# Nanobody design against a Streptomycetaceae ABM domain-containing protein

Target, an ABM domain-containing protein from Streptomycetaceae (possibly one domain of it): MLRTVLEMRVHEGREDEFRATWLETARAAALLPGCAGQTLLRDPHDPHLHLIMADWADRASLEAFRNSPQRAELSARLETFRASARRRVLETVAHIPARPTEER

Starting nanobody, numbered sequentially along the chain: QVQLQESGGGLVQPGGSLRLSCAASGSIDSLDFIGWYRQVPGKERELVATIARGGSTNFADSARGRFTISRGNAKNTVYLQMNNLKPEDTAVYYCWSLDDDYGYSNTWGQGTQVTVSS

This is the structural model for those sequences.
Amino acid sequence: MLRTVLEMRVHEGREDEFRATWLETARAAALLPGCAGQTLLRDPHDPHLHLIMADWADRASLEAFRNSPQRAELSARLETFRASARRRVLETVAHIPARPTEER
Amino acid sequence: QVQLQESGGGLVQPGGSLRLSCAASGSIDSLDFIGWYRQVPGKERELVATIARGGSTNFADSARGRFTISRGNAKNTVYLQMNNLKPEDTAVYYCWSLDDDYGYSNTWGQGTQVTVSS
């Protein structure tokens, strides 16, 4: 399992627009095979700083996303709201899941 | 870091054709995407057509069937062939590329005006 982390700084005063645009455009990417979820995070003490974390089943799923029109649109639409961006691809080496709720 | 320069815009009658060219300052083979967006004043830029690194193409619904996108033999040029042009195709057309190797960088050309009017 791979995790992508996209760190970005959002222009002052554009944070609400950025979040709304991300929600609108990221839903299409979530339908791609092997996408295990996406999360937008904001630093509560530095509201310009945001992270997008996404989980991918394998390298092939990540590469399919990287080559997808959905990623092209996401990048193009979000560019105007951010001053800078940096992306990392990380491997999951350990994970402790939450207690299952299947009996409830 | 690739720089992009568009050409081929102009005035054309409805039903006419134009071919837009995008010249890149270097090879486009390693780019994740290269393609075209357009913008009508007062509206957001919208996708027209893209080529992914693997060669697959994608088109907006408004362009599908009328436009084609291709690479030139020199590997530095992308063309947008626009046929059966309509007044609603009037816009500034931008060449665009995405390269994810460093800085998650989008690159935009300066834009070329396409005007479809009788």

All structures and effects on binding are computed, so they are plausible estimates and not measurements.

Candidate 1. W96M+Y104Q+N106Y, all in the binder's CDR3, was predicted to destabilize the complex. Neither this variant nor the starting design had a reliable pose, so contacts could not explain the difference. The starting design remained the running best.

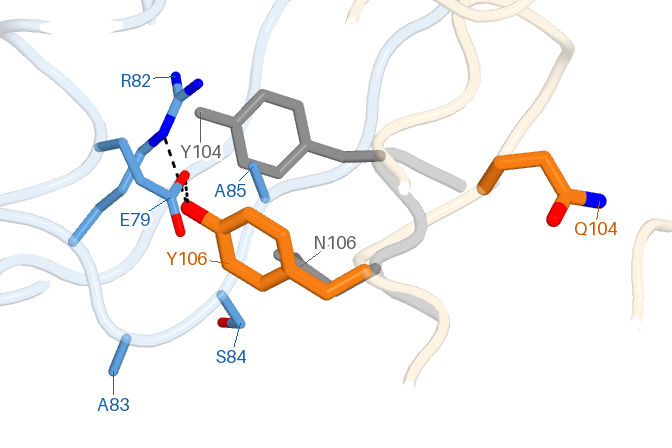
N106Y and Y104Q near target Glu79 and Arg82 to Ala85, with the old binder laid onto the new pose (old side chains gray, new ones orange, target residues blue). These views use one predicted model apiece and draw its polar contacts as dashes; some don't hold up in repeat predictions, and the text doesn't count them.

Candidate 2. With G54D+G103E, predicted affinity rose. The binder now had a defined pose, in which Asp54 in CDR2 rested against the target's helical Asn67 and made a backbone hydrogen bond to it. Glu103 in CDR3 found no consistent partner. Asp54 may have helped seat CDR2, though the mutations were not tested separately. Both entered the running best.

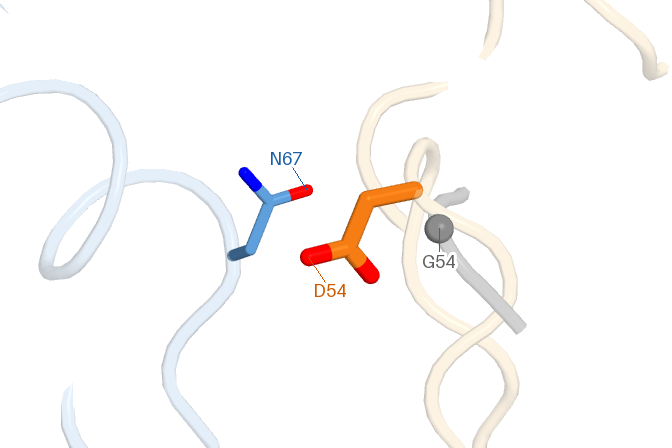
G54D beside target Asn67.

Candidate 3. A52P+W96Y was expected to hurt badly. In the running best, Ala52 in CDR2 lay against target Asn67, while Trp96 in CDR3 covered target Ala72 and Ala76. The variant had no dependable pose. Small alanines leave a flat patch on a helix that may suit a broad indole better than a phenol, but the proline could also have been responsible. Neither mutation was kept.

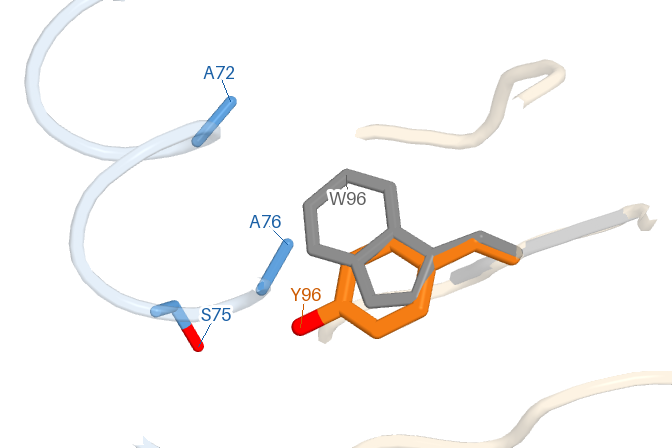
W96Y near target Ala72, Ser75 and Ala76, with the variant laid onto the earlier pose.

Candidate 4. The modelled interaction got stronger with N58W+Y102D+Y104I, which became the running best. In CDR2, Trp58 took over the asparagine's contact with target Pro69, offering an aromatic face to the proline ring. In CDR3, Tyr104 had touched target Leu6, Ser75, Ala85 and Arg87, with a hydrogen bond to Ser75. Ile104 kept Leu6 and Ala85 and formed a main-chain hydrogen bond with Ala85, as might suit a β-branched residue beside a strand. Asp102 grazed target Arg86, where the tyrosine had made no lasting contact. Elsewhere, binder Leu47 reached target Glu73, while binder Trp96 and Asp100 lost their packing against target Ala76 and Arg87, respectively. No single mutation could be credited.

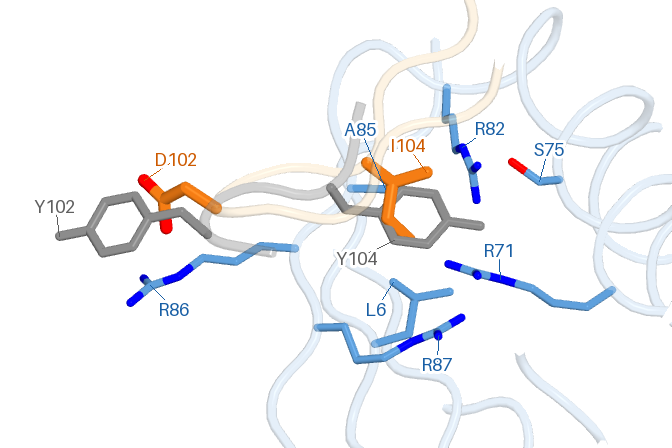
Y104I and Y102D among target Leu6, Arg71, Ser75, Arg82 and Ala85 to Arg87.

Candidate 5. A52P+S105T improved predicted binding, and both mutations were carried into the running best. Pro52 sat against target Asn67 as the alanine had, and CDR3 position 105 had no stable contact before or after, so contacts did not explain the gain. Proline may have stiffened CDR2 in a useful shape. Its acceptance here made W96Y the likelier culprit in candidate 3, although the background had changed.

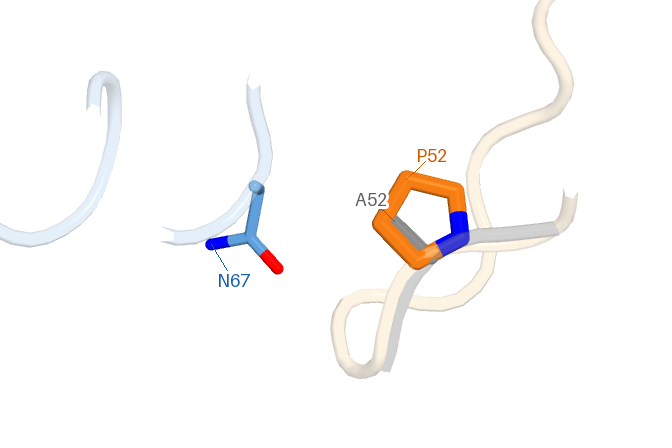
A52P beside target Asn67.

Candidate 6. Predicted affinity fell sharply with D32S+D54G. Asp32 in CDR1 had formed salt bridges with target Arg66 and Arg71, which the neutral Ser32 only brushed. Gly54 retained the backbone hydrogen bond to target Asn67 but lost the packing. A new main-chain bond between binder Asp102 and target Arg87 did not compensate. Losing the charge pairing was a plausible cause, and candidate 5 stayed the running best.

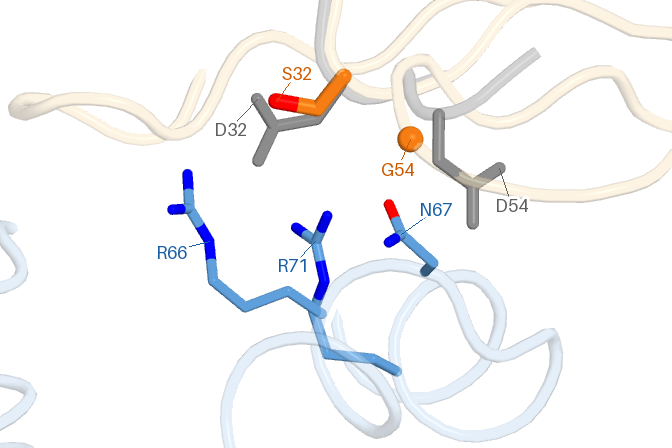
D32S and D54G with target Arg66, Asn67 and Arg71.

Candidate 7. P52L+R53I, both in CDR2, was predicted to destabilize the complex severely and was dropped. Leu52 still touched target Asn67, but Ile53 lost the arginine's salt bridge to target Glu63, and binder Asp54 came away from Asn67. Arg53 had been close to the like charge of target Arg66, yet any relief from removing it was apparently outweighed.

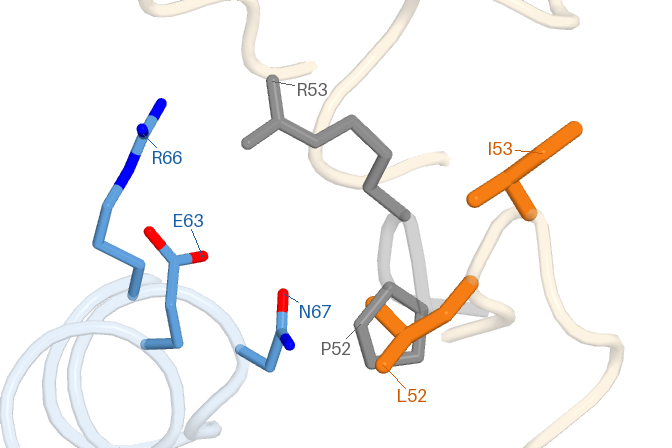
R53I and P52L near target Glu63, Arg66 and Asn67.

Candidate 8. F33N+L98S+N106H greatly reduced predicted binding and was discarded. Phe33 in CDR1 had spread across target Arg66, Asn67, Ser68 and Ala72. In CDR3, Leu98 had leaned on target Ser75, while Asn106 hydrogen-bonded to that serine and touched target Glu79. No convincing pose remained, perhaps because small polar side chains replaced hydrophobic ones over the helical face.

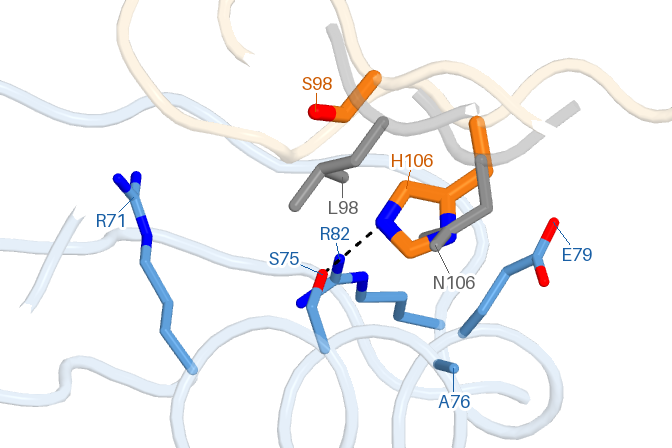
N106H and L98S near target Arg71, Ser75, Ala76, Glu79 and Arg82.

Candidate 9. The modelled interaction became much weaker with F33L+D54L. Leu33 kept just a glancing contact with target Ala72, suggesting that hydrophobicity alone could not replace the flat ring. Leu54 hardly reached target Asn67, and the backbone hydrogen bond was gone. Binder Asp100 and Ile104 gained packing against target Arg87, but the running best stood.

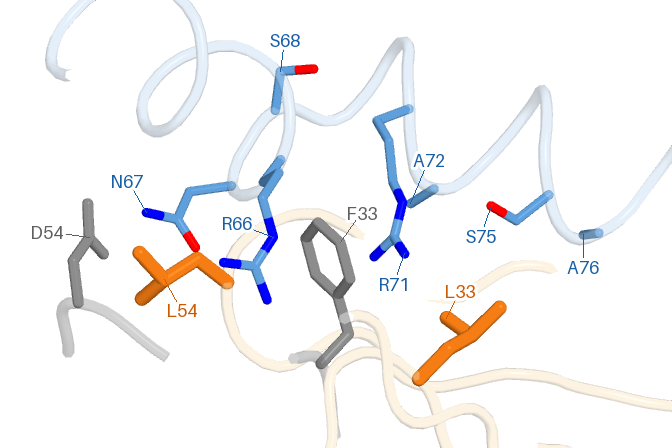
F33L and D54L near target Arg66 to Ser68, Arg71, Ala72, Ser75 and Ala76.

Candidate 10. P52I+L98T was expected to hurt substantially and was not retained. The earlier contacts of binder Pro52 with target Asn67 and of binder Leu98 with target Ser75 gave way to an uncertain pose. Isoleucine may have reshaped CDR2, or threonine, like serine before it, may have been too short and polar at 98.

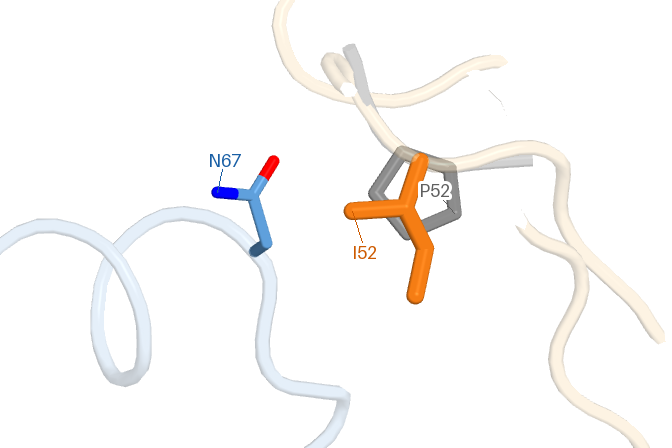
P52I beside target Asn67, with the variant laid onto the earlier pose.

Candidate 11. With F33Y+I104L, predicted affinity dropped steeply. Tyr33 added hydrogen bonds to the backbone of target Asn67 and Ser68, and its packing shifted from target Arg66 to Arg71. Binder Asp54 swapped its backbone bond to Asn67 for a side-chain one. Leu104 touched target Leu6 and Ala85 and made a backbone bond to target Arg82, but lost the main-chain pairing with Ala85. That pairing may have mattered more than the new bonds. The running best was unchanged.

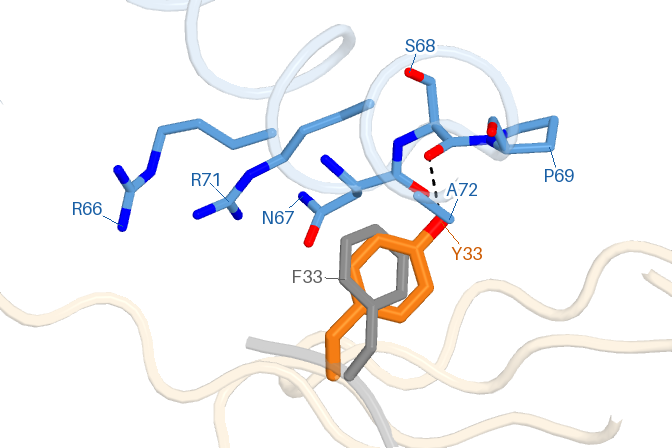
F33Y among target Arg66 to Pro69, Arg71 and Ala72.

Candidate 12. P52Q+D54Y was predicted to destabilize the complex strongly and was set aside. Binder Pro52 and Asp54 had both rested on target Asn67, and with larger side chains at these positions the binder could not be placed reliably. Crowding or a change in loop shape could have been the cause.

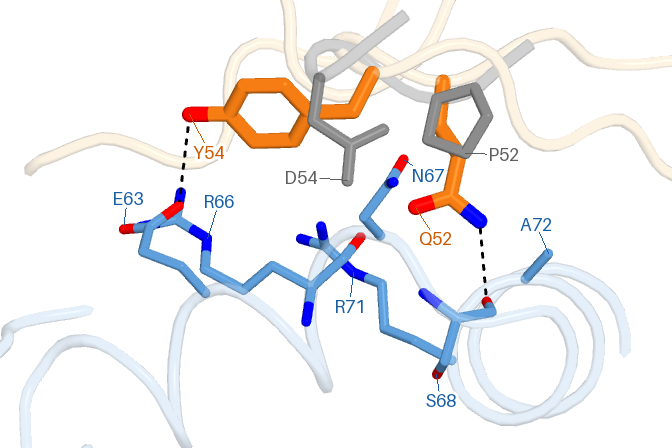
P52Q and D54Y near target Glu63, Arg66 to Ser68, Arg71 and Ala72.

Candidate 13. Predicted binding was far poorer with F33L+P52M, which was rejected. Leu33 retained only target Asn67 from the phenylalanine's broad footprint. Met52 also touched Asn67, but binder Asp54 lost its hold there, as it had alongside Leu52. Extra CDR3 packing against target Arg87 and Ser75 apparently could not offset the losses around Asn67.

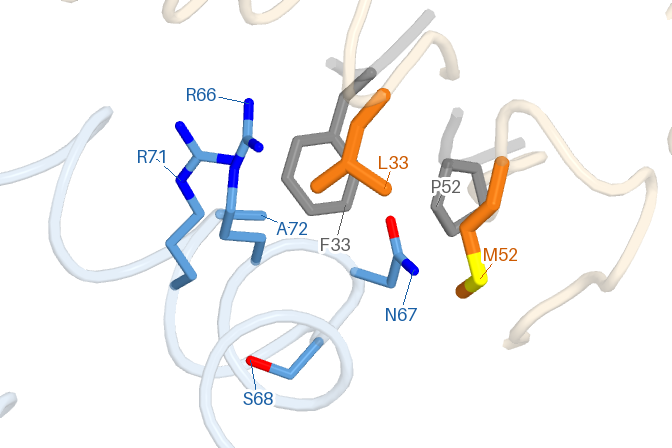
F33L and P52M with target Arg66 to Ser68, Arg71 and Ala72.

Candidate 14. F33K+P52L+D102E made the modelled interaction much weaker and was not adopted. In the running best, Phe33 and Pro52 met at target Asn67, and Asp102 formed a salt bridge with target Arg86. The variant's pose was unresolved. Glu102 preserved the charge, whereas Lys33 put a positive charge where the ring had lain near target Arg66, making it a reasonable but unproven suspect.

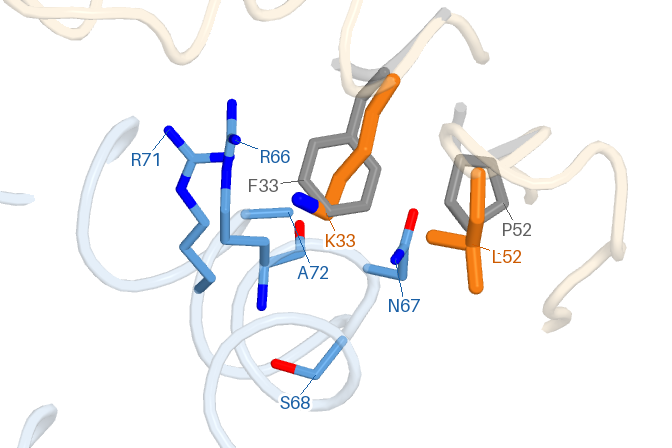
F33K and P52L near target Arg66 to Ser68, Arg71 and Ala72, with the variant laid onto the earlier pose.

Candidate 15. P52S+D54Y lowered predicted affinity by a wide margin, leaving the running best in place. Ser52 made only slight contact with target Asn67, and Tyr54 lay against it without the backbone hydrogen bond. Smallness alone at 52 was therefore not enough alongside Tyr54, perhaps because serine lacks proline's rigidity.

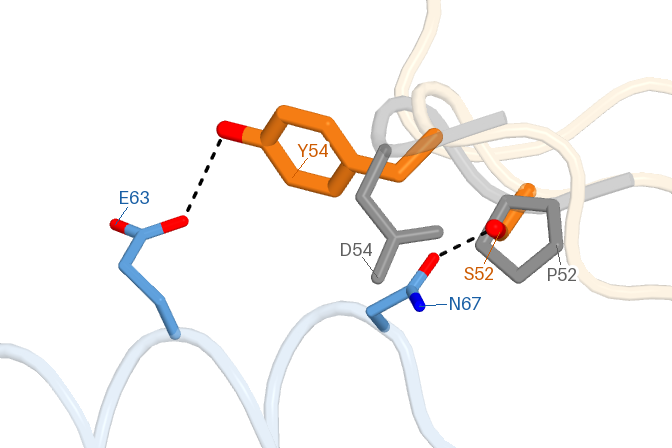
D54Y and P52S with target Glu63 and Asn67.

Candidate 16. D32T+R53L was expected to hurt considerably and was not taken forward. Thr32 only skimmed target Arg66, Asn67 and Arg71, and Leu53 only skimmed Asn67. The salt bridges to target Glu63, Arg66 and Arg71 from these positions disappeared, along with binder Asp54's backbone bond. Binder Asp100 gained packing with target Arg71, and Asp102 gained contacts with target Arg86 and Arg87, but these seemed a poor substitute for complementary charges.

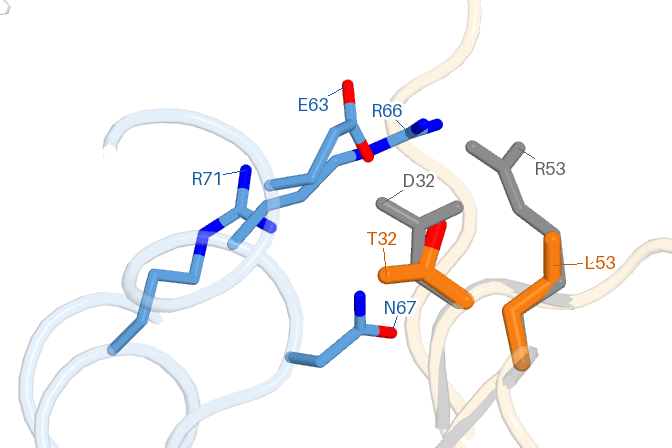
D32T and R53L near target Glu63, Arg66, Asn67 and Arg71.

Candidate 17. Predicted binding was heavily reduced by D32W+F33Y, and neither was kept. Trp32 covered target Glu63, Arg66 and Asn67, hydrogen-bonding to the latter two. Tyr33 preserved the ring's packing and bonded to the target backbone from Arg66 to Ser68, while binder Asp100 and Asp102 added backbone bonds to target Arg87. However, Asp32's salt bridges and Asp54's backbone bond were lost. Added neutral contacts again seemed unable to replace the charge at 32.

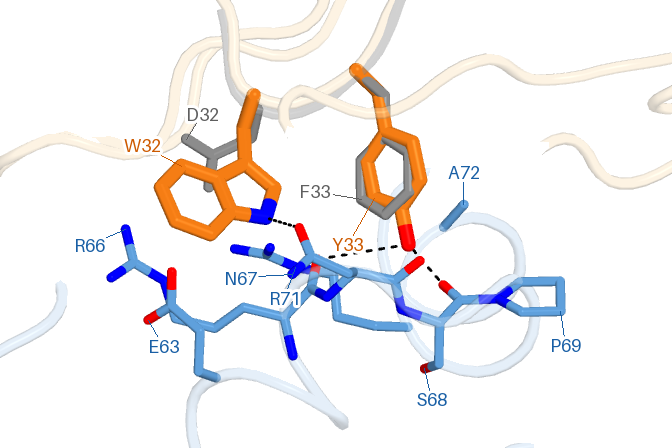
F33Y and D32W among target Glu63, Arg66 to Pro69, Arg71 and Ala72.

Candidate 18. With L98N+N106Q, predicted affinity fell a long way, and the variant was dropped. Binder Leu98 and Asn106 had both engaged target Ser75, and no trustworthy pose survived their replacement. Asparagine is near leucine in size, hinting that nonpolar character mattered at 98, though the longer Gln106 might also have disrupted the hydrogen bond to Ser75.

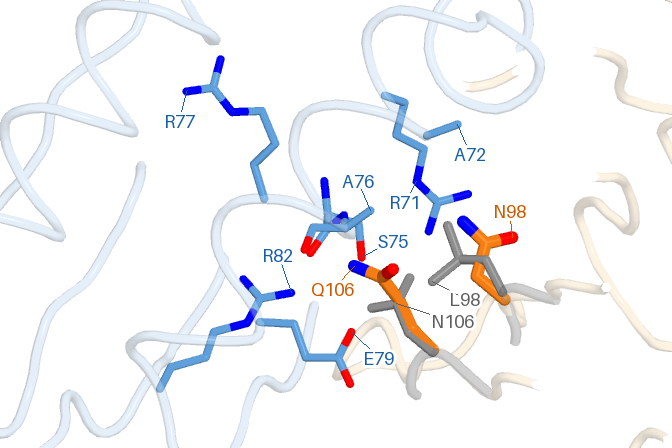
N106Q and L98N near target Arg71, Ala72, Ser75 to Arg77, Glu79 and Arg82, with the variant laid onto the earlier pose.

The best design overall was candidate 5, carrying A52P+G54D+N58W+Y102D+G103E+Y104I+S105T. Its predicted binding was far better than that of the start, although its modelled interface was only moderately certain.

Final sequence: QVQLQESGGGLVQPGGSLRLSCAASGSIDSLDFIGWYRQVPGKERELVATIPRDGSTWFADSARGRFTISRGNAKNTVYLQMNNLKPEDTAVYYCWSLDDDDEITNTWGQGTQVTVSS

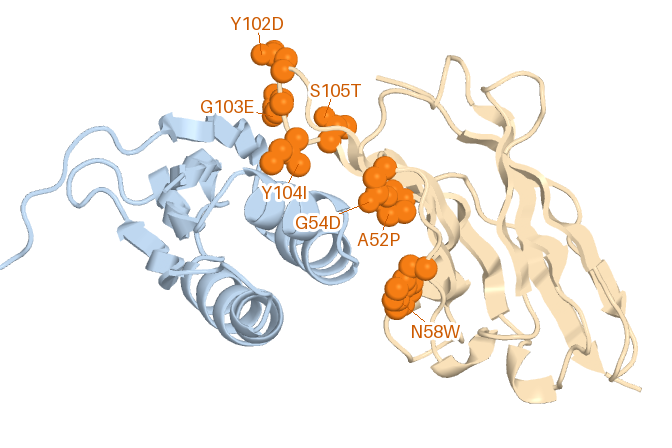
The whole final complex, with the target pale blue, the binder pale orange and the side chains that differ from the start as orange spheres.

The predictions favored a binder that covered the target's helical face and the neighboring strand while matching their charges. Every candidate combined mutations, so preferences at single positions remain inferences. Acidic binder residues met the target's arginines: Asp32 with Arg66 and Arg71, Asp100 with Arg71 and Arg87, and Asp102 with Arg86. Binder Arg53 supplied the opposite charge for target Glu63.

Over the helical face, the predictions favored aromatic and nonpolar side chains: Phe33 across target Arg66 to Ser68 and Ala72, Trp58 and Leu47 on target Pro69, Trp96 on target Ala72, and Leu98 on target Ser75. Framework Tyr37 and Trp108 covered target Ala76, with hydrogen bonds from binder Asn106 to target Ser75 and from Trp108 to target Glu79. Compact Pro52 and Asp54 suited target Asn67, and Ile104 allowed main-chain pairing with target Ala85.

The predictions disfavored variants that removed the charge at binder position 32 or 53, replaced Phe33 even with tyrosine, put large side chains at 52 or 54, or made 98 polar. Extra hydrogen bonds and packing did not rescue predicted binding when the existing salt bridges or backbone bonds were lost.